# Mutations in a minibinder against an Asp23 family protein

The starting design is a 64-residue minibinder that lays its first strand alongside a strand of the target, an Asp23 family protein from Streptosporangiaceae. All structures and binding effects described here are computed, not measured.

Target sequence: MTPAGSNPETAAGTDTGPDLGAGVIAERVRGCPGVAKLSGGPFGTVATYLPGDRLTGVSVDERAVEIAIVATLDRPLPEIADEVRRAVADLVGERRVNVRIDDIMERS

Starting design: PRLPQTWKEIKEFARKHDIELERNGLSITIHQDGSITIRGYSEKEKRLARLLKKKYGDKVKVAN

Structure prediction before any mutation:
Amino acid sequence: MTPAGSNPETAAGTDTGPDLGAGVIAERVRGCPGVAKLSGGPFGTVATYLPGDRLTGVSVDERAVEIAIVATLDRPLPEIADEVRRAVADLVGERRVNVRIDDIMERS
Amino acid sequence: PRLPQTWKEIKEFARKHDIELERNGLSITIHQDGSITIRGYSEKEKRLARLLKKKYGDKVKVAN
Repeated sequence: MTPAGSNPETAAGTDTGPDLGAGVIAERVRGCPGVAKLSGGPFGTVATYLPGDRLTGVSVDERAVEIAIVATLDRPLPEIADEVRRAVADLVGERRVNVRIDDIMERS
Repeated sequence: PRLPQTWKEIKEFARKHDIELERNGLSITIHQDGSITIRGYSEKEKRLARLLKKKYGDKVKVAN
């Protein structure tokens, strides 16, 4: 019952690739005018686990990035998706980007 | 007829079929290739998703 886990594995490691982390992706997505907030949906299935944290609305794997949002305005939905894709294009490499819109947030 | 582009257009289509679209009742995924996947969370929104699939064909997928 002794937790003899090793902690000094990649603590000092640095990834210099353009797909560094879901945190930078989430920051970019939150900056899009068409995005009100990130969404994990009712089951929280779109999420990334970071050291000591959990990031909702972004999931990255080898072939794809999934981004789930609540949209802000009643604009053409493909335009909102394209805005999100362009905001993260330099971070995702060759991965496909799927944008899921779970809701729209009316201002009034 | 072309695929509805906005949430308002989807609500108008639903009203024509006697469906009142609720918030949180519908989710739409826009794929990289321009196709869409529609998920309805209640019986009436699942019906709406199937009606959209029926009318717009291969551009629309329905998910559970």

Binder Ile28 and Ile30 pair with target Ile101 and Val99 through backbone hydrogen bonds, and the Ile30 side chain rests on Leu77 and Ala81 of a target helix. Trp7, in the binder's first helix, covers target Leu77, Ile101 and Ile104. Nearby, binder Arg23 forms a salt bridge with target Asp103, and binder Ser27 hydrogen-bonds to target Asp102.

## 1. K8Y, L26F, I28K

The K8Y/L26F/I28K mutant scores below the starting design, which remains the current lead. In the binder's first helix, Tyr8 meets target Leu73 but gives up the contacts Lys8 makes with target Asp74. On the binder strand, Phe26 stays peripheral and Lys28 keeps the backbone pairing, although its charge may suit the nonpolar surroundings poorly.

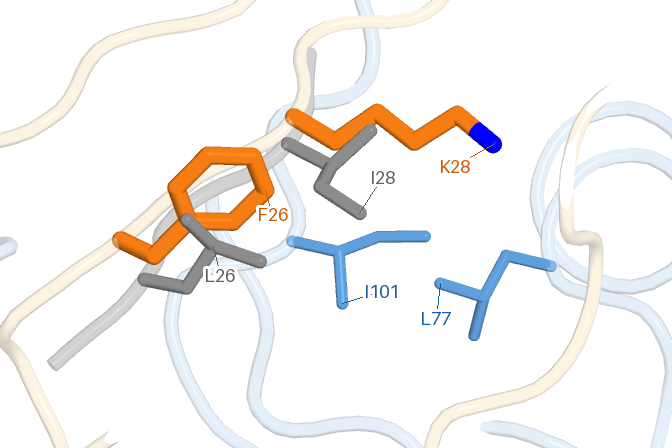
Binder mutations I28K and L26F with target Leu77 and Ile101, showing old side chains in gray, new ones in orange and target residues in blue. Dashes in these pictures mark polar contacts in a single prediction; only those that persist from model to model count as bonds in the text.

## 2. S27Y, T29Y

With S27Y and T29Y, predicted affinity is far lower. Binder Ser27 and Thr29 originally contact target Asp102 and Arg100, respectively, but the mutant cannot be placed reliably on the target. Two bulky rings may be too much for this face of the paired strands.

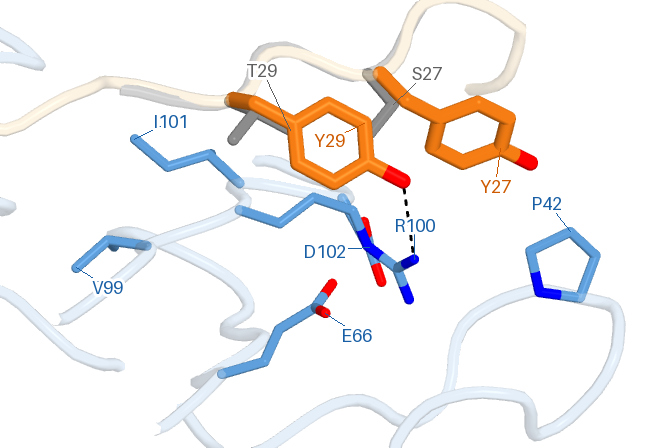
Binder mutations S27Y and T29Y with target residues including Pro42, Arg100 and Asp102.

## 3. I30R, H31D

Combining I30R and H31D is predicted to be strongly deleterious. In the current lead, both strand positions hydrogen-bond through their backbones to target Arg85; the mutant has no dependable binding geometry. Replacing the isoleucine against target Leu77 and Ala81 with a charged residue is a plausible cause, though H31D may contribute.

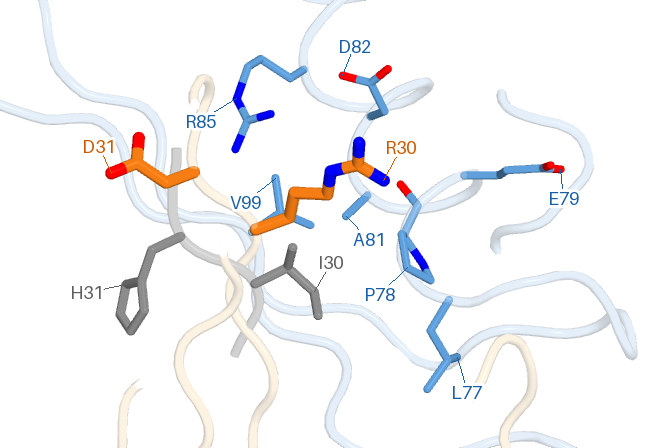
Binder mutations I30R and H31D with target residues including Leu77, Ala81 and Arg85.

## 4. R2P, I30F

The R2P/I30F mutant is predicted to bind more tightly and becomes the current lead. Binder Phe30 keeps the isoleucine's contacts and also reaches target Pro78 and Ile101, suggesting that the ring better fills the hydrophobic space between helix and strand. Binder Gln32 gains contacts with target Arg85 and Arg96, while binder Ser27 loses its hydrogen bond. Loop position 2 has no persistent target contact with either residue, so I30F is the likelier contributor, although it is not tested alone.

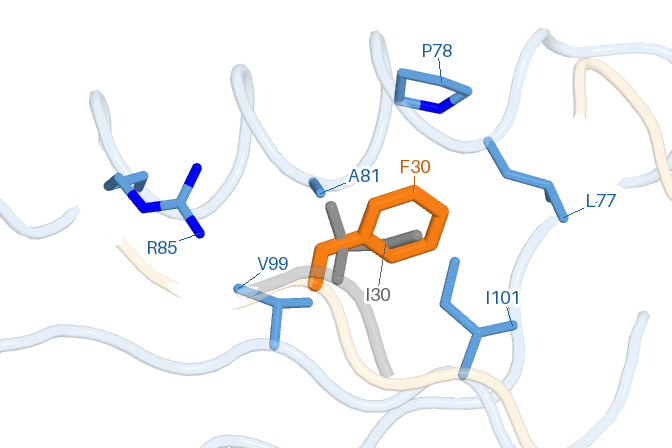
Binder mutation I30F with target residues including Leu77, Pro78, Ala81 and Ile101.

## 5. W7I, S27Q

Introducing W7I and S27Q lowers predicted affinity, and neither is kept. Binder Ile7 retains target Leu77 and Ile104 and adds Leu73, but no longer reaches Ile101. Binder Gln27 restores a hydrogen bond to target Asp102, which may be too little to offset losing the broad tryptophan surface.

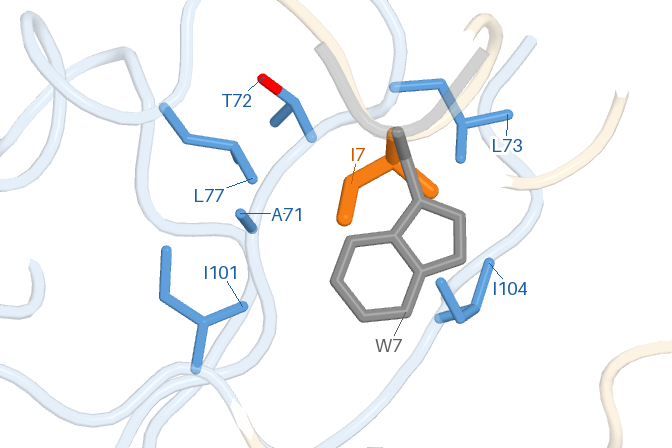
Binder mutation W7I with target residues including Leu73, Leu77, Ile101 and Ile104.

## 6. R23D, F30I

A mutant carrying R23D and F30I scores below the current lead. Binder Asp23 loses the loop's salt bridge and brings a negative charge toward target Asp103 and Glu106. Binder Ile30 falls short of target Pro78 and Ile101. Either change could account for the decline.

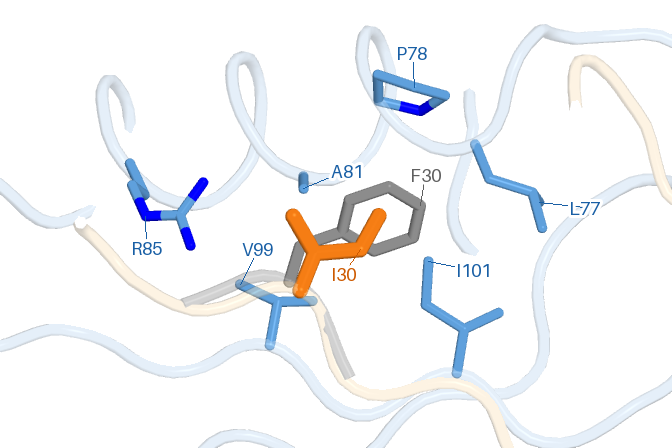
Binder mutation F30I with target residues including Leu77, Pro78, Ala81 and Ile101.

## 7. R23L, I28Q

The R23L/I28Q mutant is predicted to bind more weakly. Binder Leu23 lies against target Asp103 but cannot pair with its charge. Binder Gln28 preserves the backbone bond to target Ile101, so any cost there presumably comes from making the side chain polar.

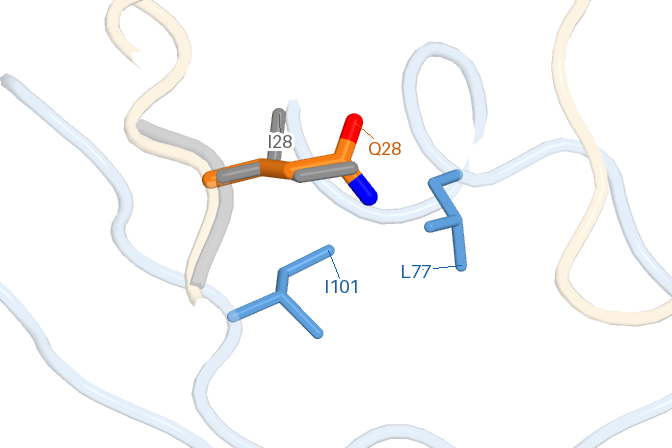
Binder mutation I28Q with target Leu77 and Ile101.

## 8. Q32P, S42R, E45D

Together, Q32P, S42R and E45D are predicted to be roughly neutral, and the current lead stands. In the loop after the binder's first strand, Pro32 rests on target Arg96 and Val97, giving up the glutamine's hydrogen bonds to target Arg85, Val97 and Asn98. Those bonds may be dispensable, or offset by new ones from binder Asn24 and Ser27. Binder positions 42 and 45 make no lasting target contact before or after.

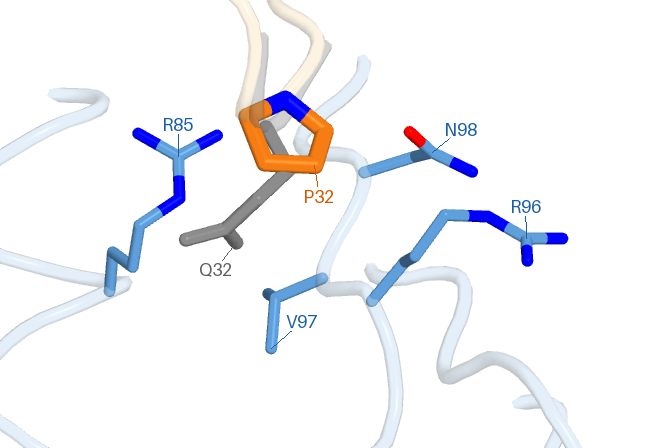
Binder mutation Q32P with target Arg85, Arg96, Val97 and Asn98.

## 9. R23K, S27D, R39V

Predicted affinity is much lower with R23K, S27D and R39V. Although still positive, binder Lys23 only grazes target Asp103, and the salt bridge is lost. Binder Asp27 forms one with target Arg100 but also sits close to target Asp102, where repulsion is likely. Position 39, on the binder's second strand, has no consistent target contact in either form.

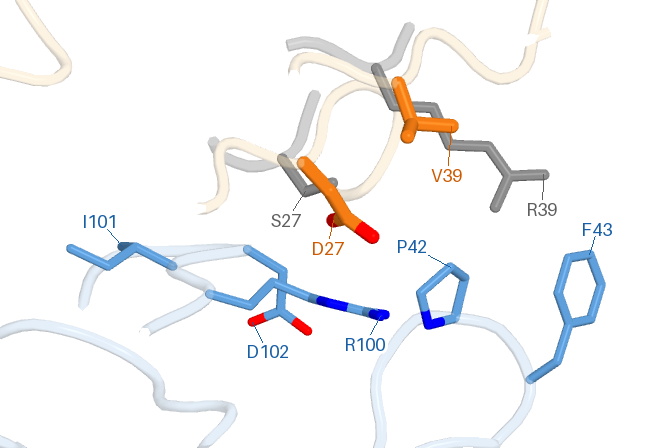
Binder mutations S27D and R39V with target residues including Phe43, Arg100 and Asp102.

## 10. L26D, F30M

The L26D/F30M mutant scores far below the current lead. Its placement is too uncertain to assign contacts. Flexible methionine may substitute poorly for the ring against target Leu77, Pro78, Ala81 and Ile101, and binder Asp26 adds a negative charge where leucine skirts target Asp102.

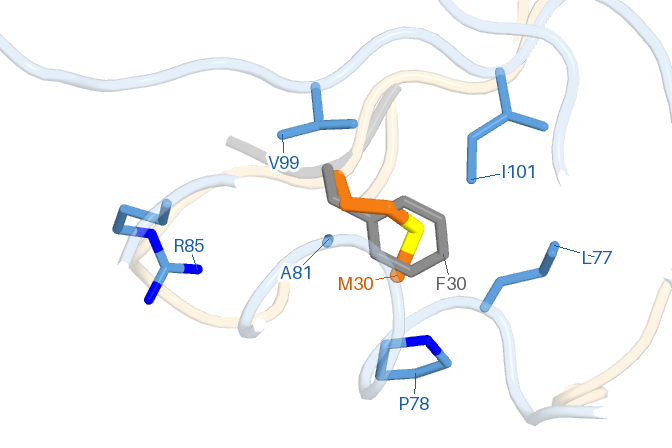
Binder mutation F30M with target residues including Leu77, Pro78, Ala81 and Ile101.

## 11. I28E, F30N, R39K

The combination of I28E, F30N and R39K is predicted to be highly deleterious, and no reliable complex emerges. R39K is a conservative change outside the contact surface. The other mutations make both backbone-paired binder residues polar, which probably undermines hydrophobic packing around target Leu77 and Ile101.

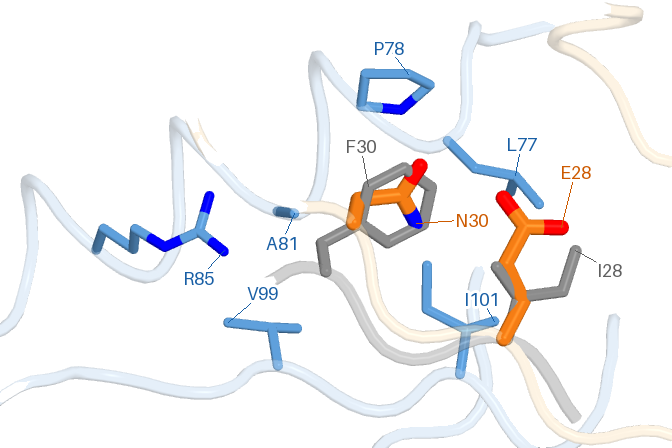
Binder mutations F30N and I28E with target residues including Leu77, Val99 and Ile101.

## 12. I28V, T29F

With I28V and T29F, the binder is predicted to bind far more weakly. Its Val28 still pairs with target Ile101, and its Phe29 lies on target Arg100 as the threonine does. Binder Gln32 loses contacts with target Arg85 and Arg96, but the contacts do not readily explain so large a drop.

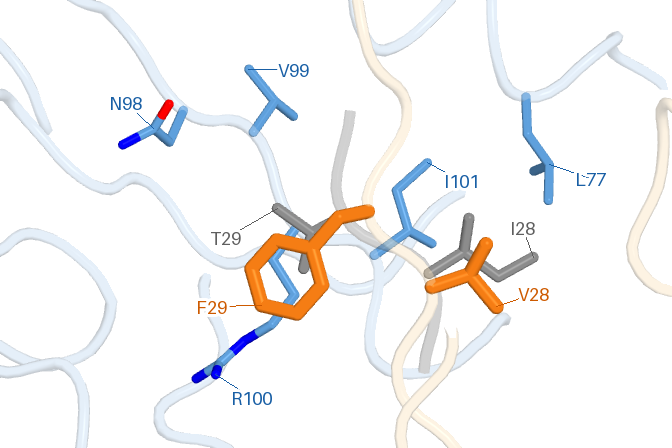
Binder mutations I28V and T29F with target residues including Leu77, Arg100 and Ile101.

## 13. F30I, H31N

Pairing F30I with H31N gives lower predicted affinity. Binder Ile30 again misses target Pro78 and Ile101, and binder Asn31 lacks the histidine's hydrogen bond to target Asn98. As in mutant 6, the return to isoleucine accompanies a decline, consistent with a preference for the aromatic ring.

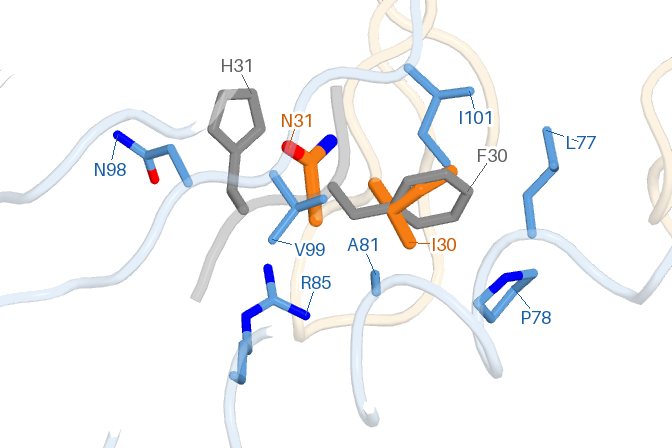
Binder mutations F30I and H31N with target residues including Pro78, Asn98 and Ile101.

## 14. T6M, S27N, F30L

The T6M/S27N/F30L mutant scores far below the current lead and has no trustworthy bound arrangement. Before mutation, binder Thr6 is a marginal loop contact, Ser27 lies against target Arg100 and Asp102, and Phe30 occupies the hydrophobic patch. Leucine may fit that patch poorly, but the three effects cannot be separated.

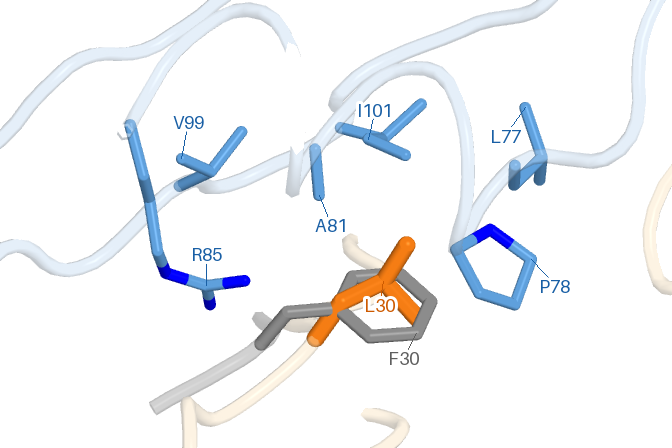
Binder mutation F30L with target residues including Leu77, Pro78, Ala81 and Ile101.

## 15. R23H, H31Y, Q32P

With R23H, H31Y and Q32P, predicted affinity is higher, and this mutant becomes the current lead. Binder His23 replaces the salt bridge to target Asp103 with a hydrogen bond and close packing. Binder Tyr31 and Pro32 give up hydrogen bonds and lie against target Asn98 and Arg96, respectively, while binder Ser27 regains its bond to target Asp102. Q32P also occurs in the neutral mutant 8, which hints that the gain involves R23H, H31Y or the combination.

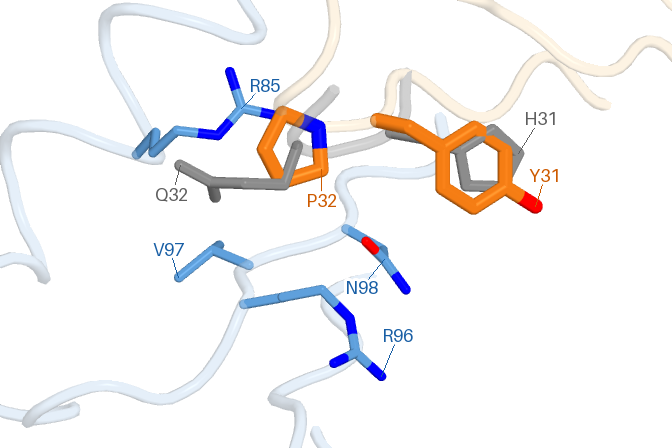
Binder mutations Q32P and H31Y with target Arg85, Arg96, Val97 and Asn98.

## 16. L26I, E45D

Adding L26I and E45D is predicted to be about neutral, so the current lead is unchanged. Binder Ile26, like leucine, only brushes target Ile101 and Asp102. Position 45, in the binder's second helix, stays acidic and without a stable target contact.

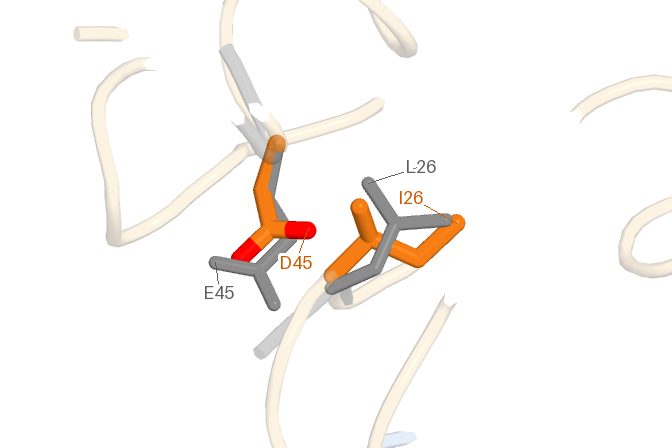
Binder mutations L26I and E45D, with no target residue near enough to draw.

## 17. H23F, L26V

The H23F/L26V mutant is predicted to bind much more weakly. Binder Phe23 touches target Asp103 and Ile104 but cannot supply the histidine's hydrogen bond, while binder Val26 remains peripheral. Alongside the aspartate, leucine and lysine variants, this suggests that position 23 needs a well-placed polar interaction with target Asp103.

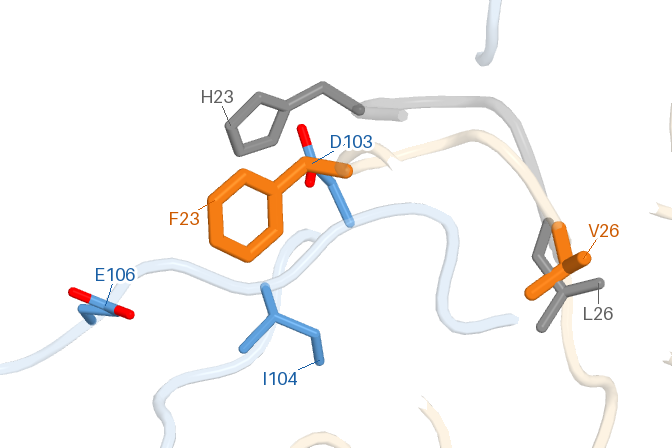
Binder mutations H23F and L26V with target Asp103, Ile104 and Glu106.

## 18. L3V, L26I

Combining L3V and L26I is predicted to be beneficial, and both mutations are kept. In the binder's N-terminal loop, Val3 makes less contact with target Pro78 than leucine does, and binder Ile26 stays at the interface margin. The neutral result for L26I in mutant 16 points toward L3V or the pair, but the contacts do not explain the gain.

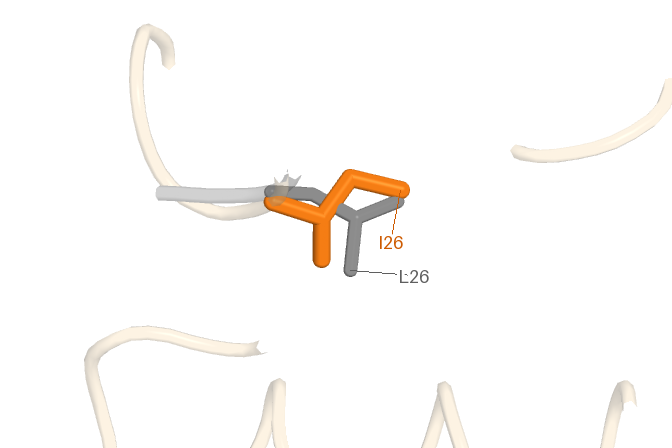
Binder mutation L26I, with no target residue near enough to draw.

## Final design and target preferences

Mutant 18 is the best design overall, with a confidently modelled interface and a predicted affinity far higher than that of the starting design. It carries R2P, L3V, R23H, L26I, I30F, H31Y and Q32P.

Final sequence: PPVPQTWKEIKEFARKHDIELEHNGISITFYPDGSITIRGYSEKEKRLARLLKKKYGDKVKVAN

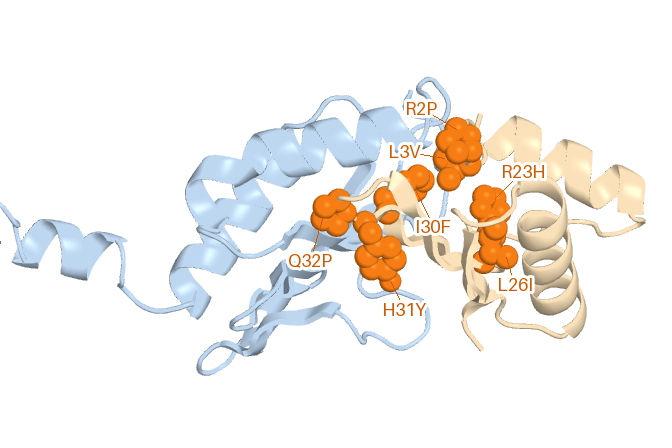
The whole final complex, with the target in pale blue, the binder in pale orange and side chains that differ from the start as orange spheres.

The predictions favor a binder strand whose positions 28 and 30 pair with the backbone of target Ile101 and Val99, supported by large hydrophobic side chains around target Leu77. On the binder, this means Phe30 reaching between the target's helix and strand, Trp7 extending to target Ile101 and Ile104, and isoleucine at position 28.

Around that core, they favor a hydrogen-bonding partner for target Asp103 at binder position 23, either histidine or arginine, and small polar Ser27 and Thr29 facing target Asp102 and Arg100. At the end of the binder strand, Tyr31 and Pro32 suit target Asn98 and Arg96 through packing.

The changes to avoid, on these predictions, are smaller or polar replacements for the binder's Trp7, Ile28 and Phe30, aromatic rings at positions 27 and 29, acidic residues near target Asp102 and Asp103, and loss of the polar contact at binder position 23. Because every mutant combines mutations, each single-position preference remains an inference.